# Fitting a two-helix minibinder to a plant choline kinase domain protein

The starting design was a 75-residue minibinder with two helices joined by an aspartate-rich stretch. It lay against a largely helical surface of a choline kinase N-terminal domain-containing protein from fabids.

Target: MSRDYEYASYNPVAYDLANHFCEMVANYHSETPHVLDYSNYPGLEERQRFVRIYLSSAGYQPSDADVDELVDKSEKYTLANHLFWGLWGIISGYVNKIDFDYVEYARQRFQQYWLRKPALLGDKAKMAL

Starting binder: DDDDDDEVYEVYDFIRKGFLILILIMIVKLKKLKPDDDDDDDDDDDDDDDDDDKKDKKYNKLLNVLVKLYRKFQR

Predicted structure:
């Protein structure tokens, strides 16, 4: 059986949701557009509401369990999103000329990856106890 | 038995195949840019080519950072 994921046409829905939620911590129009403030990260009820609207707009009729499962999965995928945008920041800091502190942006994304990884990937069942 | 393990493995696999492979692709492209993209039959050796030397230093620094990043996440 061939592995369809080797064709880069797939992006998990949970990754797209994670990207959306992580973008909410930035204010690119502020005086410090590179600063990320994770106190602005959406809370559980806000994420549940967004996911339900997202799936409904895509033509699904999600149950509460479907919403909760995707919200939980999207949290795990924030780790991949931090790494991707961290890499973007490193590369952009060397190749782009605009006035944005790409390297500090990248440092913040990698710092968040290491900070959240144990809770999201290590022992989620232990935390639920 | 439990349960979130499949999602954890899925996310980890996505990171290894997405993030690490992207770093490797960038490393290979940066190495290829040096040997093939220099057009040397012009001999404009130089006189005011500080911009080219600065670009080469930047790309060498980026290459070194990418290699260190790959090694850190490869284990």
């Amino acid at each position: 059986m061939s592995r369809d994921y080797e064709y880069a046409s797939y992006n998990p829905v949970a990754y797209d949701l994670a990207n959306h939620f992580c973008e909410m911590v930035a204010n690119y129009h502020s005086e410090t557009p590179h600063v990320l403030d994770y106190s602005n990260y959406p809370g559980l009820e806000e994420r549940q509401r967004f996911v339900r609207i997202y799936l409904s707009s895509a033509g699904y009729q999600p149950s509460d369990a479907d919403v909760d499962e995707l919200v939980d999965k999207s949290e795990k995928y924030t780790l991949a999103n931090h790494l991707f945008w961290g890499l973007w920041g490193i590369i952009s800091g060397y190749v782009n000329k605009i006035d944005f502190d790409y390297v500090e942006y990248a440092r913040q994304r990698f710092q968040q990856y290491w900070l959240r990884k144990p809770a999201l990937l290590g022992d989620k069942a232990k935390m639920a106890l | 038995d439990d349960d979130d393990d499949d999602e954890v493995y899925e996310v980890y696999d996505f990171i290894r195949k997405g993030f690490l492979i992207l770093i490797l692709i960038m490393i290979v492209k940066l190495k290829k840019l040096k040997p093939d993209d220099d057009d040397d039959d012009d001999d404009d050796d130089d006189d005011d080519d500080d911009d080219d030397d600065k670009k080469d230093k930047k790309y060498n620094k980026l290459l070194n950072v990418l290699v260190k990043l790959y090694r850190k996440f490869q284990r």

Binder helix 1 began with E7 and E10 forming salt bridges to target K76 and K73, then ran along a hydrophobic strip that included target A80, L83, F84 and L87. Helix 2 covered target I90, I91 and Y94 at one end and F110, Y113 and W114 at the other.

All structures and binding effects here are computed estimates, and none has been tested experimentally. Each candidate was compared with the baseline, the best design up to that point.

## The hydrophobic faces of the two helices

The first candidate was K17W+K58F+L66V. Binder K17 had no steady target contact, K58 grazed target Y94, and L66 lightly touched target L87 and I91. The combination was computed to be strongly unfavorable, and the starting design remained the baseline. No reliable bound pose emerged, and the sparse original contacts did not reveal which mutation was responsible.

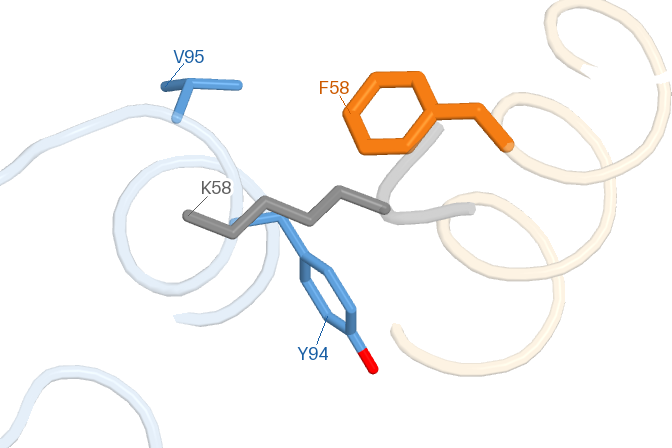
K58F overlaid on the baseline pose near target Y94 and V95, with the old side chain in gray, the new one in orange and target residues in blue. Here and below, any dashes link polar atoms that lie close in one sampled model; the text follows the consensus of the predictions, so the two can differ.

L62V shortened a helix 2 leucine that packed against target I90, I91 and Y94. This single mutation was computed to be highly unfavorable, leaving the binder without a confident placement. Leucine's reach and shape probably mattered at this patch. Valine also branches right next to the backbone, which makes it a poorer helix former.

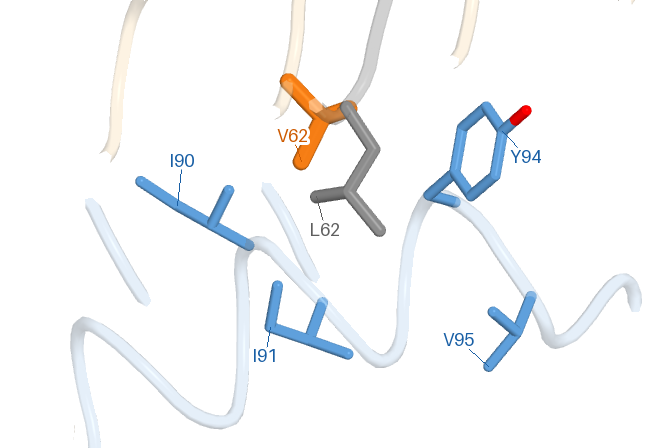
L62V beside target I90, I91, Y94 and V95.

F19A+L20I+F73V altered both helices. Binder F19 rested on target L83, L87 and F110, and F73 sat among target L83, F110, Y113 and W114, while L20 made no lasting contact. The computed effect was strongly unfavorable, with no trustworthy pose. Shrinking both phenylalanines may have hollowed out the interface around target L83 and F110, though the mutations could not be judged separately.

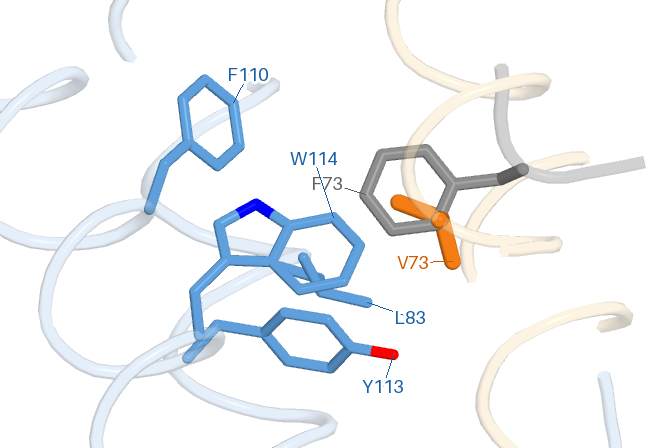
F73V among target L83, F110, Y113 and W114.

I23D put an acid in place of a binder isoleucine that packed on target L87. It was computed to be very unfavorable, and the complex could no longer be modeled with confidence. A carboxylate beside a leucine gives up water without gaining a polar partner, a likely cost here.

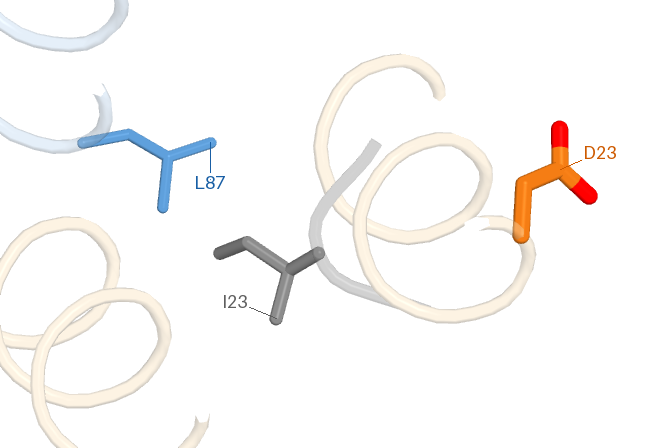
I23D overlaid on the baseline pose next to target L87.

## The lysine edge and the adjoining core

V8D replaced a valine near the start of helix 1 that leaned on target K76 and L121. The swap was computed to be unfavorable. Binder D8 formed a salt bridge with target K76, but the L121 contact disappeared and the pose shifted. Binder E7 also lost its own salt bridge to K76 and its packing on target K73 and K76. The new ion pair apparently just displaced an existing one while giving up hydrophobic contact.

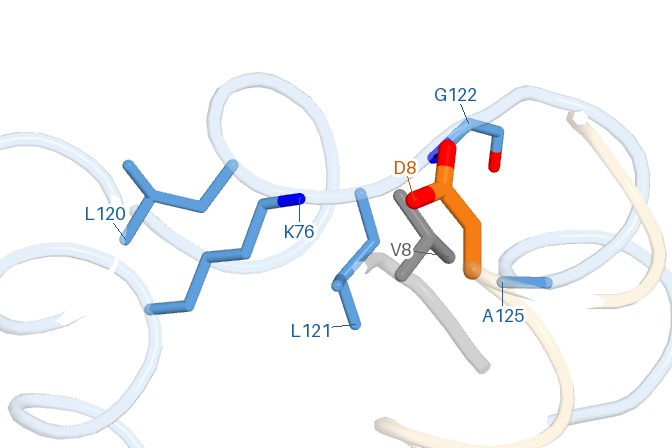
V8D near target K76, L120, L121 and A125.

In F19M+L62I+F73N, the mutated binder residues were F19 (against target L83, L87 and F110), L62 (against I90, I91 and Y94) and F73 (against L83, F110, Y113 and W114). Together they were computed to be strongly unfavorable and yielded no dependable pose. Isoleucine shares valine's branching near the backbone, and asparagine brought a polar amide to a hydrophobic pocket. Either could have contributed, as could the loss of the F19 ring.

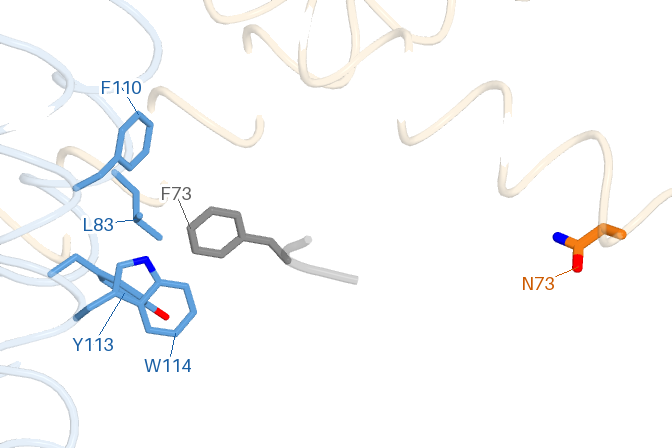
F73N overlaid on the baseline pose with target L83, F110, Y113 and W114.

I15T changed the binder isoleucine lying over target A80 and L83. The result was computed to be heavily unfavorable, with the binding mode left uncertain. Threonine keeps isoleucine's branching but is smaller and carries a hydroxyl, so this spot probably needed more nonpolar bulk.

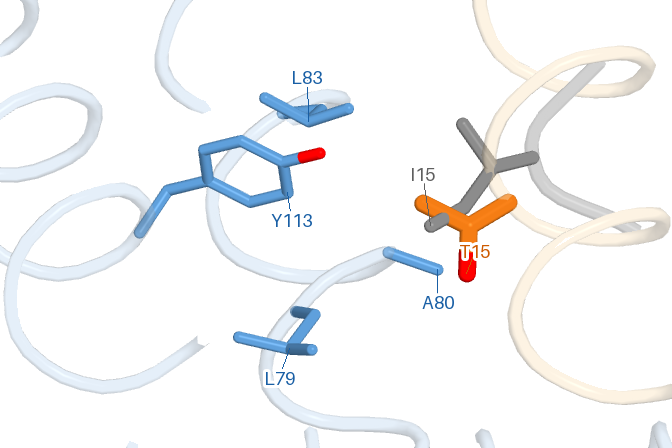
I15T near target L79, A80, L83 and Y113.

Next came E7A+L22I+K58R. Binder E7 packed on target K73 and K76 and paired with the charge of K76, L22 touched target F84, and K58 brushed target Y94. This set was computed to be strongly unfavorable, and no convincing complex formed. Removing the salt bridge or reshaping position 22 could have hurt, but neither was isolated.

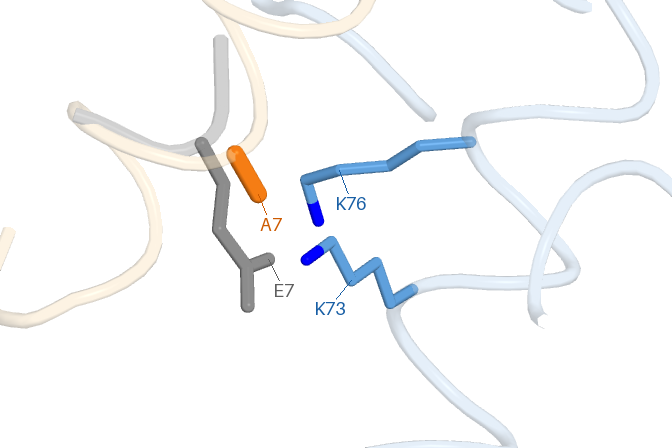
E7A beside target K73 and K76.

## Peripheral positions and the middle of helix 1

K17V changed only a binder lysine that had no persistent contact with the target. It was computed to be severely unfavorable, again without a reliable pose. The contacts did not explain this. Both replacements tried here, tryptophan and valine, removed a charge, so the lysine may have supported the binder's own structure or kept that face of the helix turned toward water.

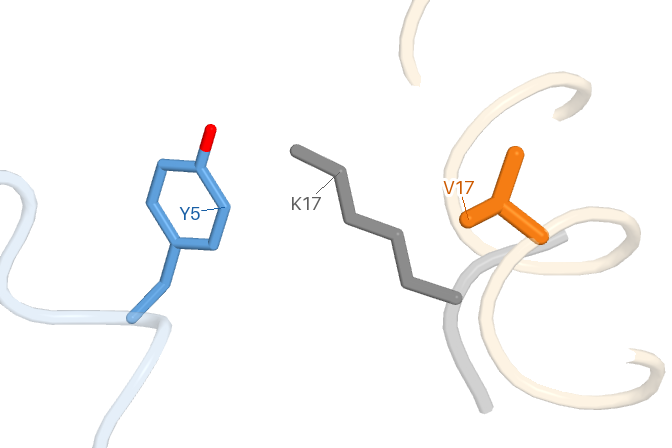
K17V overlaid on the baseline pose near target Y5.

K61D+F73Y+R75Y involved helix 2 and the tail. Binder K61 lay against target Y94, F73 occupied the pocket of target L83, F110, Y113 and W114, and R75 had no steady partner. The computed outcome was strongly unfavorable and gave no credible placement. A buried hydroxyl at 73 or the shorter, oppositely charged residue at 61 might have been responsible.

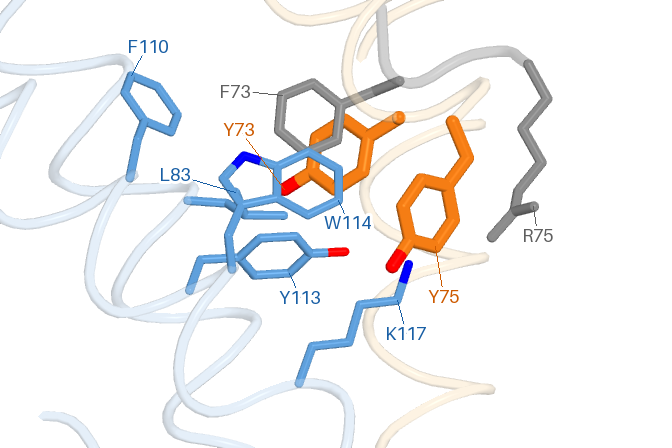
F73Y and R75Y overlaid on the baseline pose near target L83, F110, Y113, W114 and K117.

I15M+G18I+R75L changed the binder isoleucine over target A80 and L83, along with G18 and R75, neither of which held a steady contact. This candidate was computed to be favorable, and all three mutations were carried into a new baseline. M15 kept A80 and L83 while also reaching target L79 and Y113, I18 packed on target F84, and L75 only skimmed target L83, Y113 and K126.

Elsewhere, binder D5 met target K124 and binder Y12 hydrogen-bonded to target K117. Binder E10 lost its hydrogen bond and packing with target Y77, and binder I23 came away from target L87. Methionine's longer nonpolar chain and a side chain where glycine had none plausibly filled out the interface, but the credit belonged to the set.

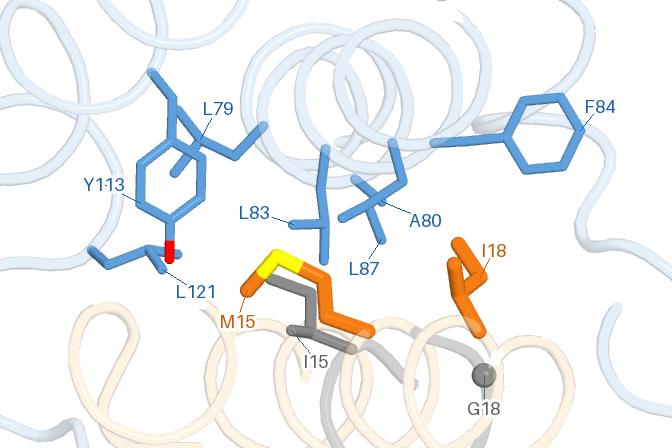
I15M and G18I along target L79, A80, L83, F84, L87 and Y113.

## The binder's ends and the aromatic pocket

D3N removed a charge from an N-terminal binder residue with no stable target contact. It was computed to be essentially neutral and was not kept. N3 just reached target E69, and binder E7 came close to that same acid. Position 3 seemed too peripheral for the change to matter much.

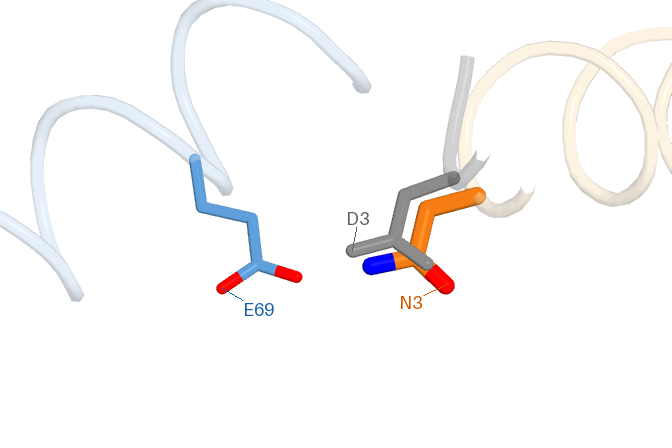
D3N near target E69.

Y9F+L69I+L75Y followed. In the baseline, binder Y9 packed on target M127 and A128, L69 rested on target F110, and L75 faintly touched target L83, Y113 and K126. The net effect was computed to be about neutral, so the baseline stood.

F9 had no steady contact, I69 added target L87 to F110, and Y75 grazed target K117. Binder L22, L66 and Y70 gained packing on target W88, I90 and L83, respectively. Meanwhile, binder D5 lost its packing and salt bridge with target K124, and binder F19 left L83. Gains and losses may simply have canceled.

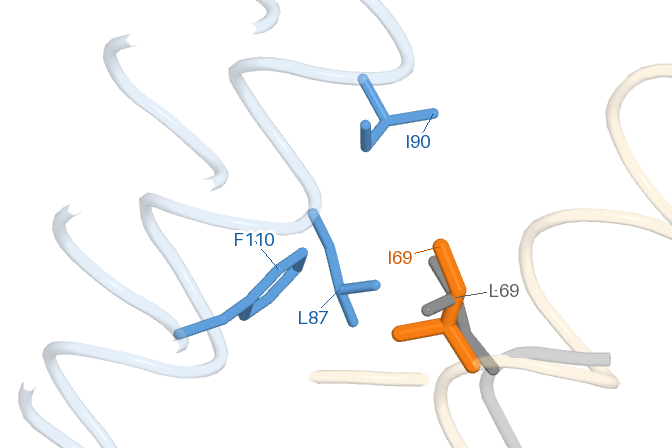
L69I among target L87, I90 and F110.

F73L exchanged the binder ring nestled against target L83, F110, Y113 and W114 for an aliphatic side chain. The computed effect was neither favorable nor unfavorable, and F73 stayed. Leucine kept the same neighbors, and its backbone hydrogen-bonded to target Y113 and K117. Binder V11 gained target L121, while binder Y12 lost its hydrogen bond to K117 and binder F19 lost L83. The pocket apparently accepted a sizable hydrophobe without requiring a ring.

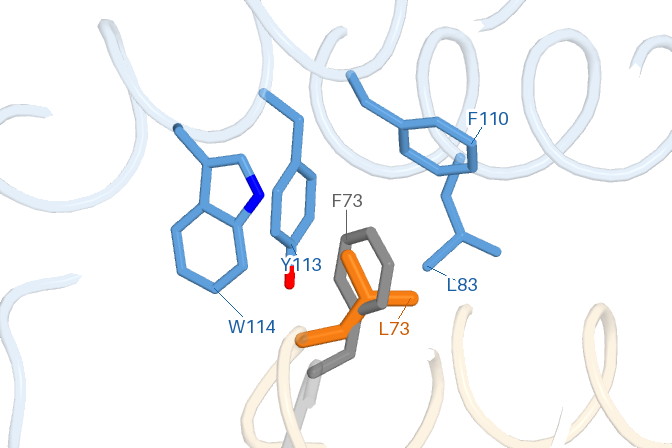
F73L among target L83, F110, Y113 and W114.

## Along the target-facing side of helix 1

L22F enlarged a binder leucine that, in this baseline, packed on target L87 and I91. The mutation was computed to be favorable and joined the baseline. F22 retained both contacts and extended to target F84 and W88. Its broad ring probably spanned the aliphatic and aromatic parts of this patch better than leucine could.

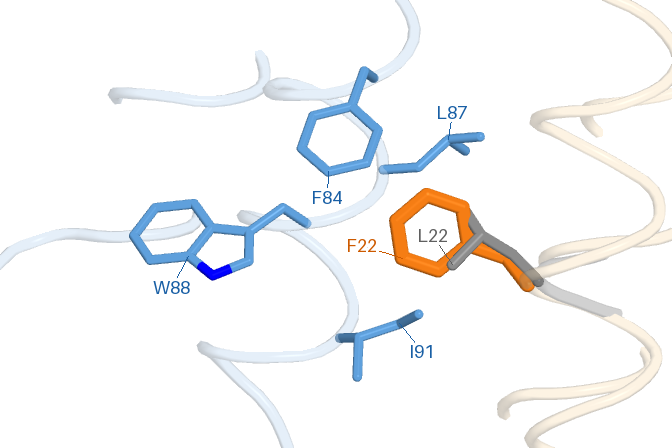
L22F against target F84, L87, W88 and I91.

F14W enlarged the binder phenylalanine set among target P12, Y15, Y77 and A80. It was computed to be strongly unfavorable, leaving the baseline unchanged. W14 lost that packing and made only glancing contact with target Y10. The indole was likely too bulky for a site that phenylalanine already filled.

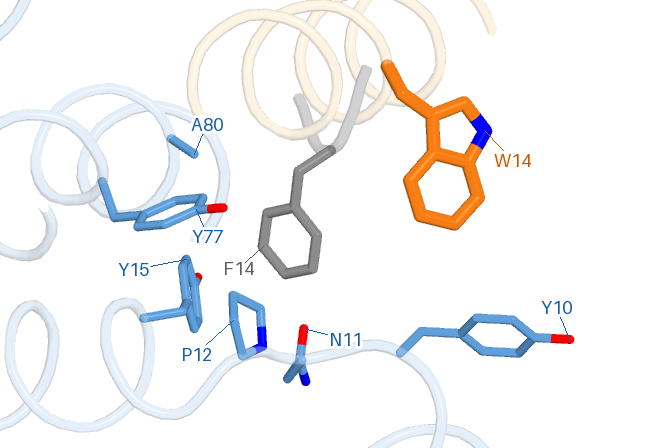
F14W near target Y10, P12, Y15, Y77 and A80.

## The whole interface

The best design was the starting binder with I15M+G18I+L22F+R75L. It was computed to be favorable relative to the start and had a confidently predicted interface.

Final binder: DDDDDDEVYEVYDFMRKIFLIFILIMIVKLKKLKPDDDDDDDDDDDDDDDDDDKKDKKYNKLLNVLVKLYRKFQL

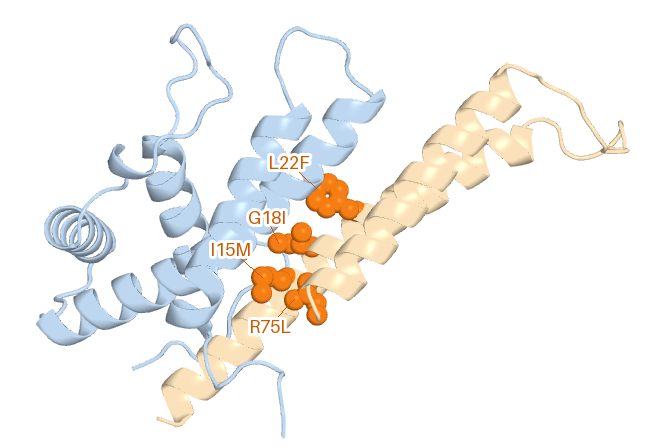
The final complex, with the target in pale blue, the binder in pale orange and side chains that differ from the start as orange spheres.

The predictions favored continuous nonpolar coverage of the target strip from L79 to I91. On the binder, that meant M15 and I18 (introduced together), F19 over target L83 and L87, and an aromatic ring at 22 reaching target F84 and W88. Position 14 preferred phenylalanine to tryptophan. On helix 2, the models favored leucine at 62 against target I90, I91 and Y94, and either phenylalanine or leucine at 73 against target F110, Y113 and W114.

At the edge, the best model paired binder D4 and E7 with target K76, E10 with K73, and D5 with K124, with binder V8 staying hydrophobic beside target L121. The predictions argued against aspartate at binder positions 8 and 23, threonine at 15 and valine at 62. They also favored keeping binder K17, even though it had no steady contact with the target in the starting design.